The target was a DUF59 domain-containing protein from Chloroflexota, possibly one domain of a longer chain: MDRDQLQKDVIKRLQSVIDPETGVDIVRMRLIQDITIDDEGNICYVFKPSSPLCPIAVPLALSIMRAISEVPGIMRQKIEVKEYSQAEALTELLQNLFKI

The starting binder was an antibody Fv, numbered sequentially along each of its VH and VL chains: VH: DVQLQESGPSLVKPSQTLSLTCSVTGDSVTNEKWSWIRKFPGNRLEYMGYVDYDGDTYYNPSLKSRISITRDTSKNQYYLDLNSVTTEDTATYYCANLPGAYWGQGTLVTVSA VL: DIVLTQSPATLSVTPGNSVSLSCRASQSISIFFHWYQQKSHESPRLLIKYASYLVSGIPSRFSGSGSGTDFTLSINSVETEDFGMYFCQQPLSKPRTFGGGTKLEIK

In silico complex, binder last:
Amino acid sequence: MDRDQLQKDVIKRLQSVIDPETGVDIVRMRLIQDITIDDEGNICYVFKPSSPLCPIAVPLALSIMRAISEVPGIMRQKIEVKEYSQAEALTELLQNLFKI
Amino acid sequence: DVQLQESGPSLVKPSQTLSLTCSVTGDSVTNEKWSWIRKFPGNRLEYMGYVDYDGDTYYNPSLKSRISITRDTSKNQYYLDLNSVTTEDTATYYCANLPGAYWGQGTLVTVSA
Amino acid sequence: DIVLTQSPATLSVTPGNSVSLSCRASQSISIFFHWYQQKSHESPRLLIKYASYLVSGIPSRFSGSGSGTDFTLSINSVETEDFGMYFCQQPLSKPRTFGGGTKLEIK
């Protein structure tokens, strides 16, 4: 597996995720941080909403997770939500909604 | 398939410690967050607490000084200890994973002199 | 604590008819909301997670809707196996809390 190419593919796919309030992609907005990908296609990353009270954090997080899941070579995601008033609840939602 | 089974005494005297075991099969106890929930007479449900992936715990404030949840990864079990029980602790006790997808069958514990 | 208020307390229905069960939260909980069913002598069974997501293996006659403070469980064409207790639950704020339940019984 070419991890450098896979990371480029992930970032390219995330550029298609647009924050509907700003009209700007979430990569330019720096909402995704600390991306790491291992040799098995497991990705870890941090989602940081634009504010602790972001009203669209739930639907935006779902869009991000879906976008990353569509990148060929990604097997599993470990997502941590930070700097959000309901970070623990949203992290749990993201883990449980798509858990097999 | 994941299965949970509660075990422990059905009768406990006031002021004693209620101790229950949940045996987990089909998954490792370290792969989920695991909770205890109880149902009182009259159909009221109370979320008691949970243990997370790292062994850290959360306890309902109504129980905070009386409750302990622990786990034994080698036996694939987790436990409830509830200290200083009264007749008001009479309930059916359930173990469940935190999302609520898997539940044990429940065990009725009666607190009576 | 977030209080979940279920109504009605008891709902009588003839099999084949459709029903709706209501749950209201004391403050907004977005979609952080679940529905459980509990039949006599059984453990609770998760029906709907996060307000509207049907759990795998649950019949499609069950559906959930709502966001914020007002949530509804709908059962189209109630079957005899559907009678029992229904509980709502919120996983957003600690302590996690349950509603008081709605008993669905045969008319």

The site was largely helical. Binder residues are marked VH or VL here, and unmarked residues belong to the target. VL Ile31, Phe32, Tyr50 and Tyr53 covered a hydrophobic patch formed by Val58, Ala89, Leu90, Leu93 and Leu97. Beside it, Glu88 paired with VL Lys94 and hydrogen-bonded to VH Tyr50, while Glu92 paired with VL Arg96. VH Pro99 and VL Lys49 met Asn96, and VL Leu92 rested against the loop residue Gln86. All structures and effects on binding were computed, not measured.

In step 1, VH p.Leu98Gln was expected to weaken binding greatly. The leucine, in CDR-H3, had only grazed Glu92. Glutamine could in principle donate a hydrogen bond to that carboxylate, but the variant had no reliable modelled pose, so contacts could not explain the loss. The starting sequence remained the working design.

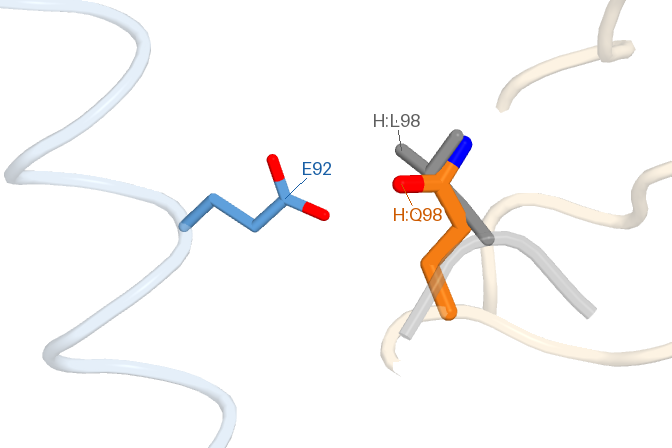
VH p.Leu98Gln beside Glu92, with the old side chain gray, the new one orange and target residues blue, as in all close-ups. Each close-up shows one of several predicted models, with close polar atoms joined by dashes; the text counts only contacts that most of the models share.

Step 2 combined VL p.Ile31Arg + p.Tyr50Trp + p.Arg96Gln, and predicted affinity decreased relative to the working design. VL Ile31 had lain against Val58 and Leu93, VL Tyr50 against Leu93, and VL Arg96 had formed a salt bridge with Glu92. The changes put a charge by the hydrophobic patch, enlarged a ring and neutralized a glutamate's partner. Any might have been costly, but no dependable pose emerged, and the set was discarded.

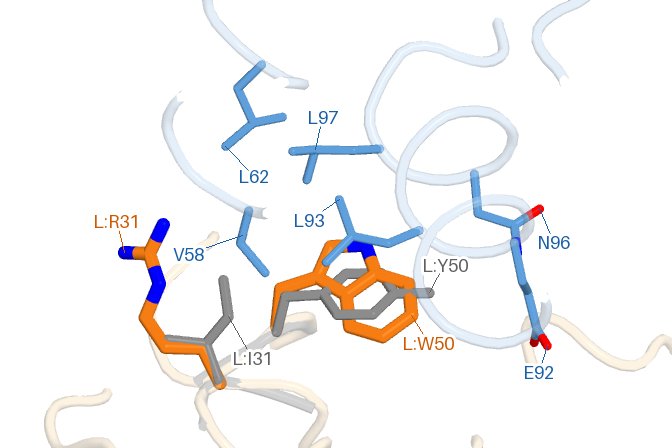
VL p.Tyr50Trp + p.Ile31Arg laid onto the earlier pose, with Val58, Leu62, Glu92, Leu93, Asn96 and Leu97.

In step 3, the binder carrying VL p.Tyr50Val showed a large loss of predicted affinity compared with the working design. The tyrosine had reached from CDR-L2 to Leu93, and without it the complex could not be modelled with confidence. Valine is hydrophobic but short and branched, and probably could not replace the broad face of the ring. Tyrosine stayed.

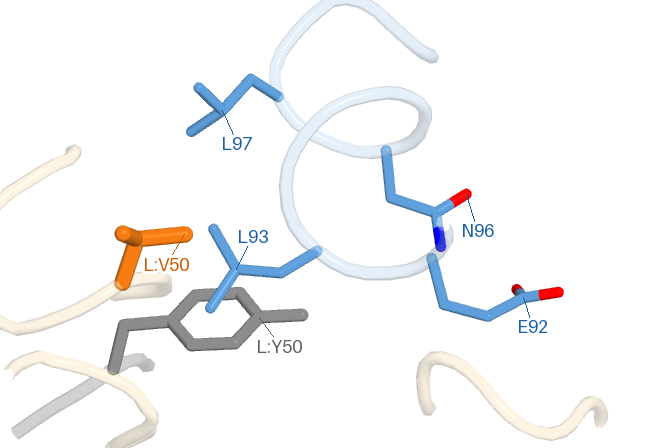
VL p.Tyr50Val with Glu92, Leu93, Asn96 and Leu97.

In step 4, VL p.Ser30Glu + p.Ile31Val + p.Leu92Phe produced much looser computed binding. VL Ser30 had just brushed Val58, VL Ile31 had covered Val58 and Leu93, and VL Leu92 had touched Gln86. The pose became uncertain, leaving it open whether the added charge, the trimmed hydrophobic side chain or the bulky ring in CDR-L3 was responsible. None was kept.

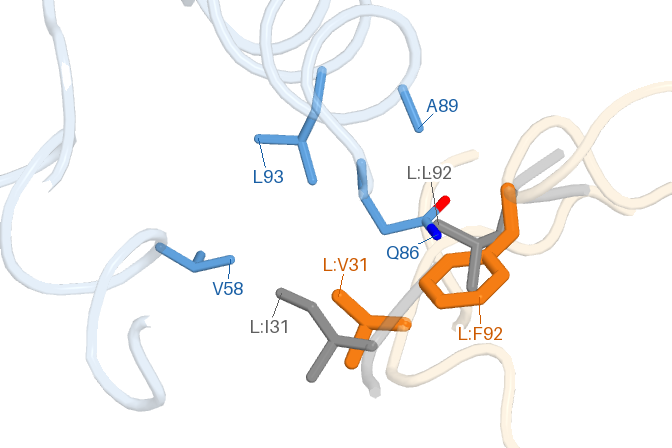
VL p.Leu92Phe + p.Ile31Val with Val58, Gln86, Ala89 and Leu93.

In step 5, VL p.Arg96Leu was expected to weaken binding severely. This CDR-L3 arginine had supplied the salt bridge to Glu92, whereas leucine can offer a carboxylate neither charge nor hydrogen bonds. No trustworthy pose was obtained, but a reasonable inference was that Glu92 needed a polar partner. The arginine was retained.

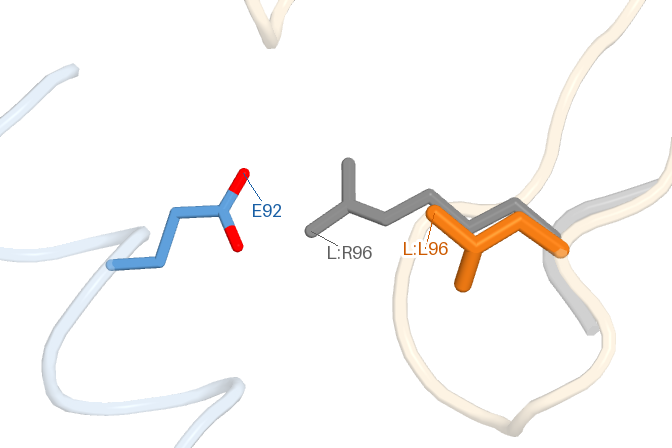
VL p.Arg96Leu laid onto the earlier pose, with Glu92.

Step 6 introduced VH p.Leu98Asn, and predicted affinity increased. Where leucine had hardly met Glu92, the asparagine amide made a hydrogen bond to it. Elsewhere, VH Lys33 gained a salt bridge to Glu92, and VL Tyr50 gained packing and a hydrogen bond with Asn96. Since glutamine had fared poorly at the same position, polarity alone seemed insufficient: the shorter side chain probably placed its amide at a more suitable distance. This variant became the working design.

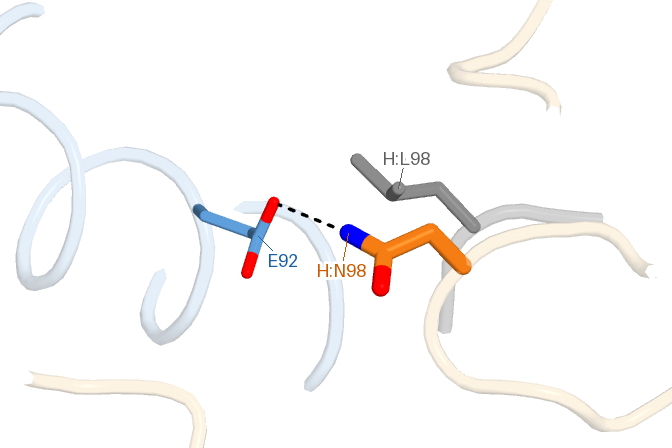
VH p.Leu98Asn beside Glu92.

In step 7, the binder carrying VL p.Tyr50Leu showed a steep loss of predicted affinity against the new working design. The tyrosine now lay across Leu93, Asn96 and Leu97 and hydrogen-bonded to Asn96. Leucine, though longer than valine, likewise gave no reliable pose and was rejected. Hydrophobicity without the flat ring and its hydroxyl was apparently not enough.

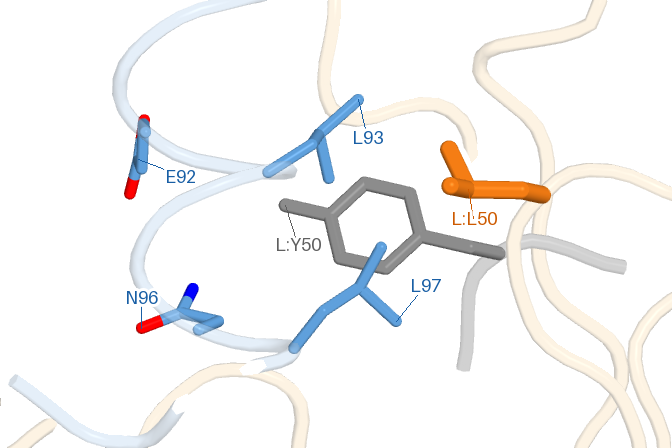
VL p.Tyr50Leu with Glu92, Leu93, Asn96 and Leu97.

In step 8, VL p.Tyr50Phe produced looser modelled binding. Phenylalanine preserved the packing on Leu93, Asn96 and Leu97 but, lacking a hydroxyl, lost the hydrogen bond to Asn96. VL Lys49 also shifted its hydrogen bond from the backbone of Asn96 to the side chain. The smaller penalty than with leucine suggested that the ring did much of the work and that the hydroxyl added to it. Tyrosine was again kept.

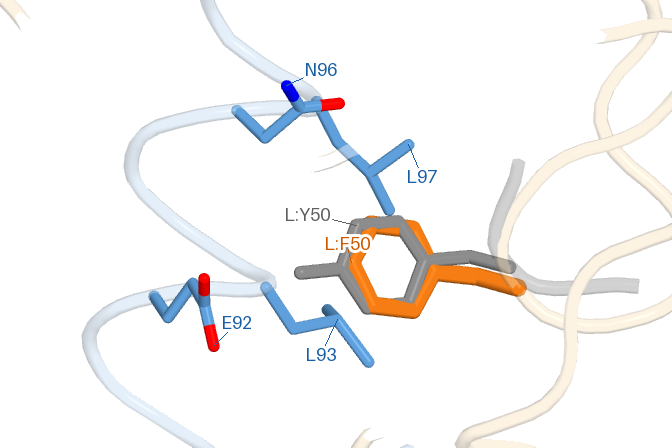
VL p.Tyr50Phe with Glu92, Leu93, Asn96 and Leu97.

In step 9, VL p.Leu92Val was expected to weaken binding. Valine still touched Gln86 and also met Ala89. Across the interface, however, VL Tyr50 lost its hydrogen bond to Asn96, and VL Lys49 traded its backbone bond for packing and a side-chain bond with that residue. The shorter, branched valine may have altered how the light chain sat, at a cost that the new contacts did not repay. Leucine stayed.

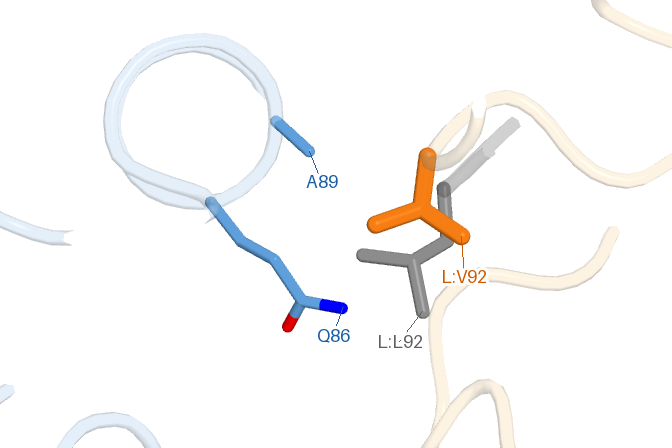
VL p.Leu92Val with Gln86 and Ala89.

Step 10 tested VH p.Lys33Arg, and predicted affinity roughly matched that of the working design. The CDR-H1 lysine had paired with Glu92, while the broader guanidinium group of arginine reached Glu88 as well. The added salt bridge brought no evident benefit, perhaps because Glu88 already had a partner in VL Lys94. Either positive residue seemed acceptable, and lysine was retained.

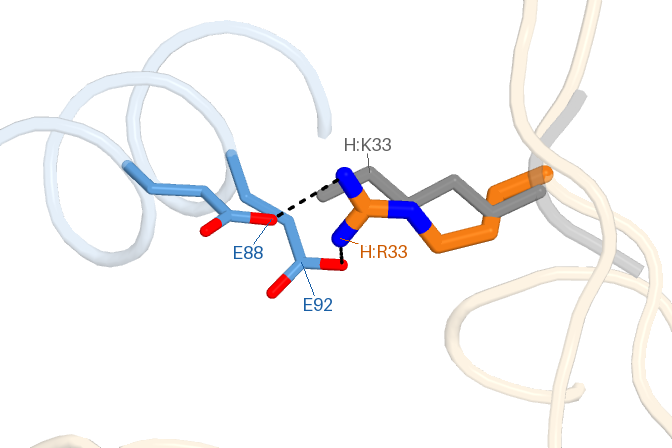
VH p.Lys33Arg with Glu88 and Glu92.

In step 11, the binder carrying VL p.Tyr50Asn showed a loss of predicted affinity. It adopted a different pose, in which the asparagine hydrogen-bonded to the backbone of Glu70 instead of contacting Leu93, Asn96 and Leu97. A small polar side chain presumably could not cover the leucines as the ring had, and the change was dropped.

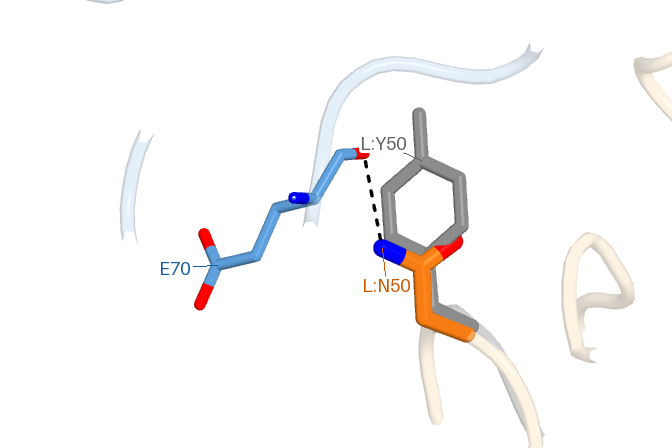
VL p.Tyr50Asn with Glu70, the old binder laid onto the new pose.

In step 12, VH p.Asn98Leu with VL p.Tyr53Val + p.Leu92Thr produced far looser computed binding. The set removed the amide that bonded to Glu92, the CDR-L2 ring that covered Leu97 and the leucine beside Gln86. No credible pose remained. Undoing the gain of step 6 probably contributed, but the shares could not be separated, and all were discarded.

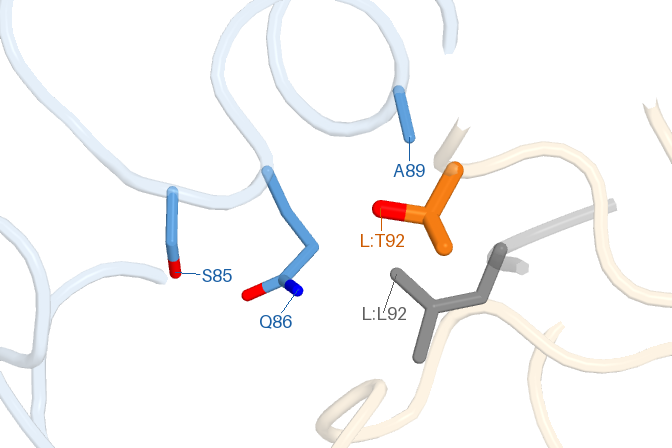
VL p.Leu92Thr with Ser85, Gln86 and Ala89.

In step 13, VL p.Tyr50Lys + p.Tyr53Asn + p.Leu92Ile was expected to weaken binding greatly. The CDR-L2 rings that had covered Leu93 and Leu97 gave way to charged or polar groups, and the side chain beside Gln86 changed its branching. The complex could not be placed reliably. Poorer cover for the hydrophobic patch was a plausible cause, although no change was isolated. The working design stood.

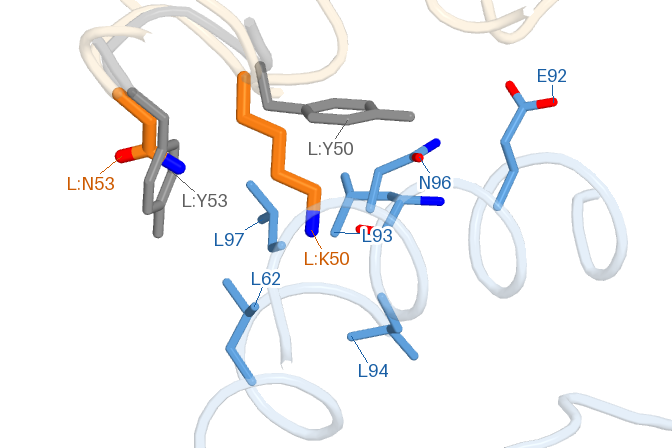
VL p.Tyr50Lys + p.Tyr53Asn laid onto the earlier pose, with Leu62, Glu92, Leu93, Leu94, Asn96 and Leu97.

Step 14 introduced VL p.Ser30Gln, and predicted affinity increased. The CDR-L1 serine had made only glancing contact with Val58, whereas glutamine formed a hydrogen bond with Gln86. Its longer, neutral side chain appeared to suit this polar border of the patch, where amides can donate and accept hydrogen bonds from each other. The change joined VH Asn98 in the working design.

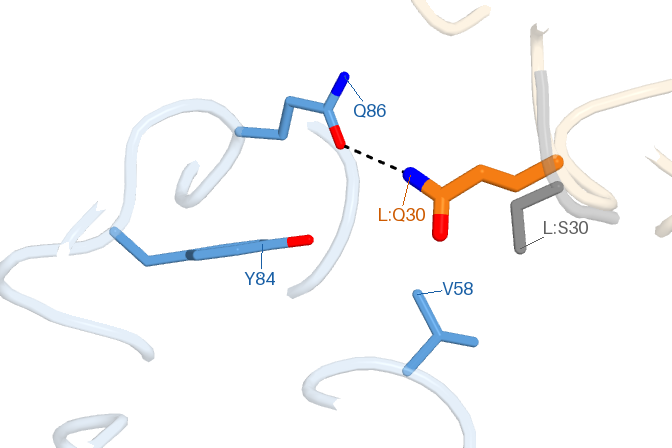
VL p.Ser30Gln with Val58, Tyr84 and Gln86.

In step 15, the binder carrying VH p.Pro99Leu showed essentially no change in predicted affinity. Leucine in CDR-H3 rested on Asn96 as proline had. VH Lys33 gained a salt bridge to Glu88, while VL Lys94 and VL Arg96 lost theirs to Glu88 and Glu92. The glutamates could apparently exchange partners at little net cost, provided that a positive group still served them. Proline remained in the working design.

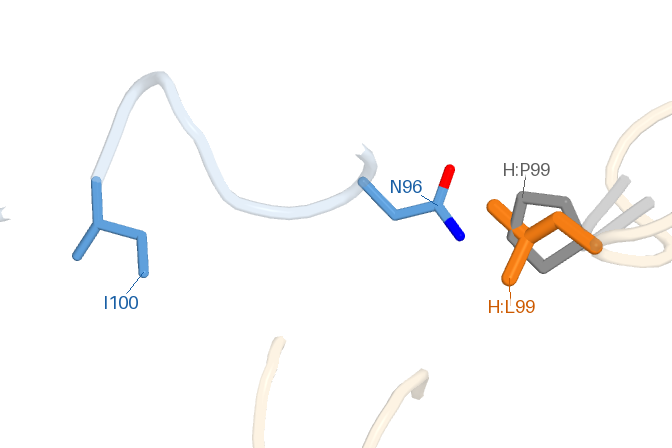
VH p.Pro99Leu with Asn96 and Ile100.

In step 16, VH p.Pro99Glu with VL p.Lys49Arg + p.Lys94Glu produced looser modelled binding. VH Glu99 still touched Asn96, and at the framework position VL Arg49 kept the lysine's bond to the Asn96 backbone and its packing on Leu97. VL Glu94, however, lost the salt bridge to Glu88 and found no stable contact. Although VH Lys33 picked up Glu88, VH Asn98 lost its hydrogen bond to Glu92. Added negative charge near an acidic surface was a likely, though unisolated, cause, and the set was rejected.

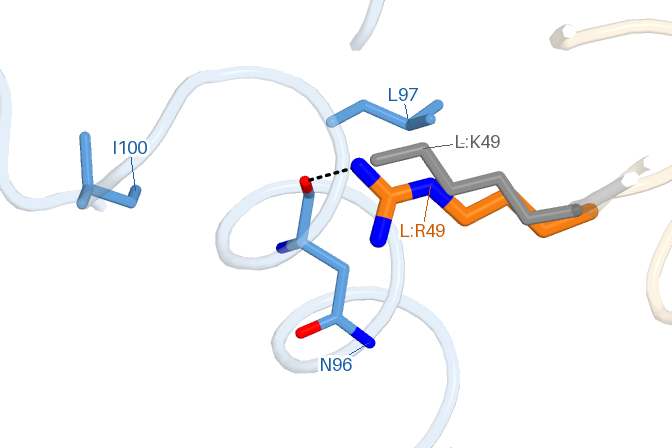
VL p.Lys49Arg with Asn96, Leu97 and Ile100.

In step 17, VH p.Glu32Gln + p.Pro99Leu with VL p.Phe32Tyr was expected to improve binding. VL Tyr32, in CDR-L1, kept the phenylalanine's packing on Val58, Ala89, Leu90 and Leu93 and added a hydrogen bond to the backbone of Leu90. VH Leu99 lay against Asn96, and the salt bridges rearranged as in step 15. VH position 32 made no lasting contact before or after, although removing its charge may have eased repulsion from the glutamates. Because the leucine alone had been neutral, the gain plausibly involved the new hydroxyl, the lost charge or both. The whole set was carried forward.

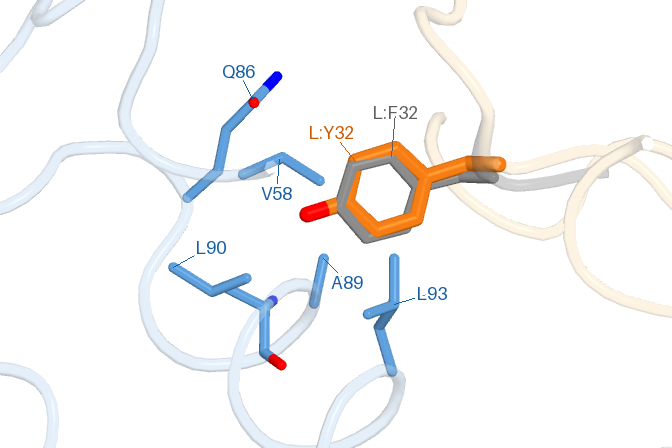
VL p.Phe32Tyr with Val58, Gln86, Ala89, Leu90 and Leu93.

This variant was the best overall, carrying VH p.Glu32Gln + p.Leu98Asn + p.Pro99Leu and VL p.Ser30Gln + p.Phe32Tyr. It was predicted to bind far better than the starting design, with moderate confidence in the modelled interface.

Its sequence was: VH: DVQLQESGPSLVKPSQTLSLTCSVTGDSVTNQKWSWIRKFPGNRLEYMGYVDYDGDTYYNPSLKSRISITRDTSKNQYYLDLNSVTTEDTATYYCANNLGAYWGQGTLVTVSA VL: DIVLTQSPATLSVTPGNSVSLSCRASQSIQIYFHWYQQKSHESPRLLIKYASYLVSGIPSRFSGSGSGTDFTLSINSVETEDFGMYFCQQPLSKPRTFGGGTKLEIK

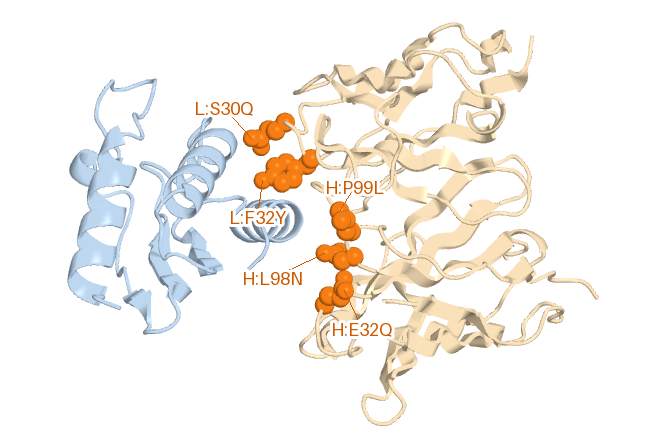
The final complex, with the target pale blue, the binder pale orange and side chains that differ from the start shown as orange spheres.

Taken together, the predictions favored broad nonpolar cover for the target's hydrophobic patch, supplied by VL Ile31, Tyr32, Tyr50 and Tyr53. The clearest preference was for tyrosine at VL 50, with its ring on Leu93 and Leu97 and its hydroxyl bonded to Asn96. The borders favored neutral amides of suitable length, asparagine at VH 98 for Glu92 and glutamine at VL 30 for Gln86, along with leucine at VL 92. Glu88 and Glu92 were suited by a positive partner, with lysine or arginine serving at VH 33, while VL Lys49 held the Asn96 backbone and VH 99 accepted proline or leucine. The predictions disfavored replacing VL Tyr50, shortening VL Leu92, lengthening VH Asn98 to glutamine, putting leucine in place of VL Arg96 and, less certainly, adding acidic residues near the target's glutamates.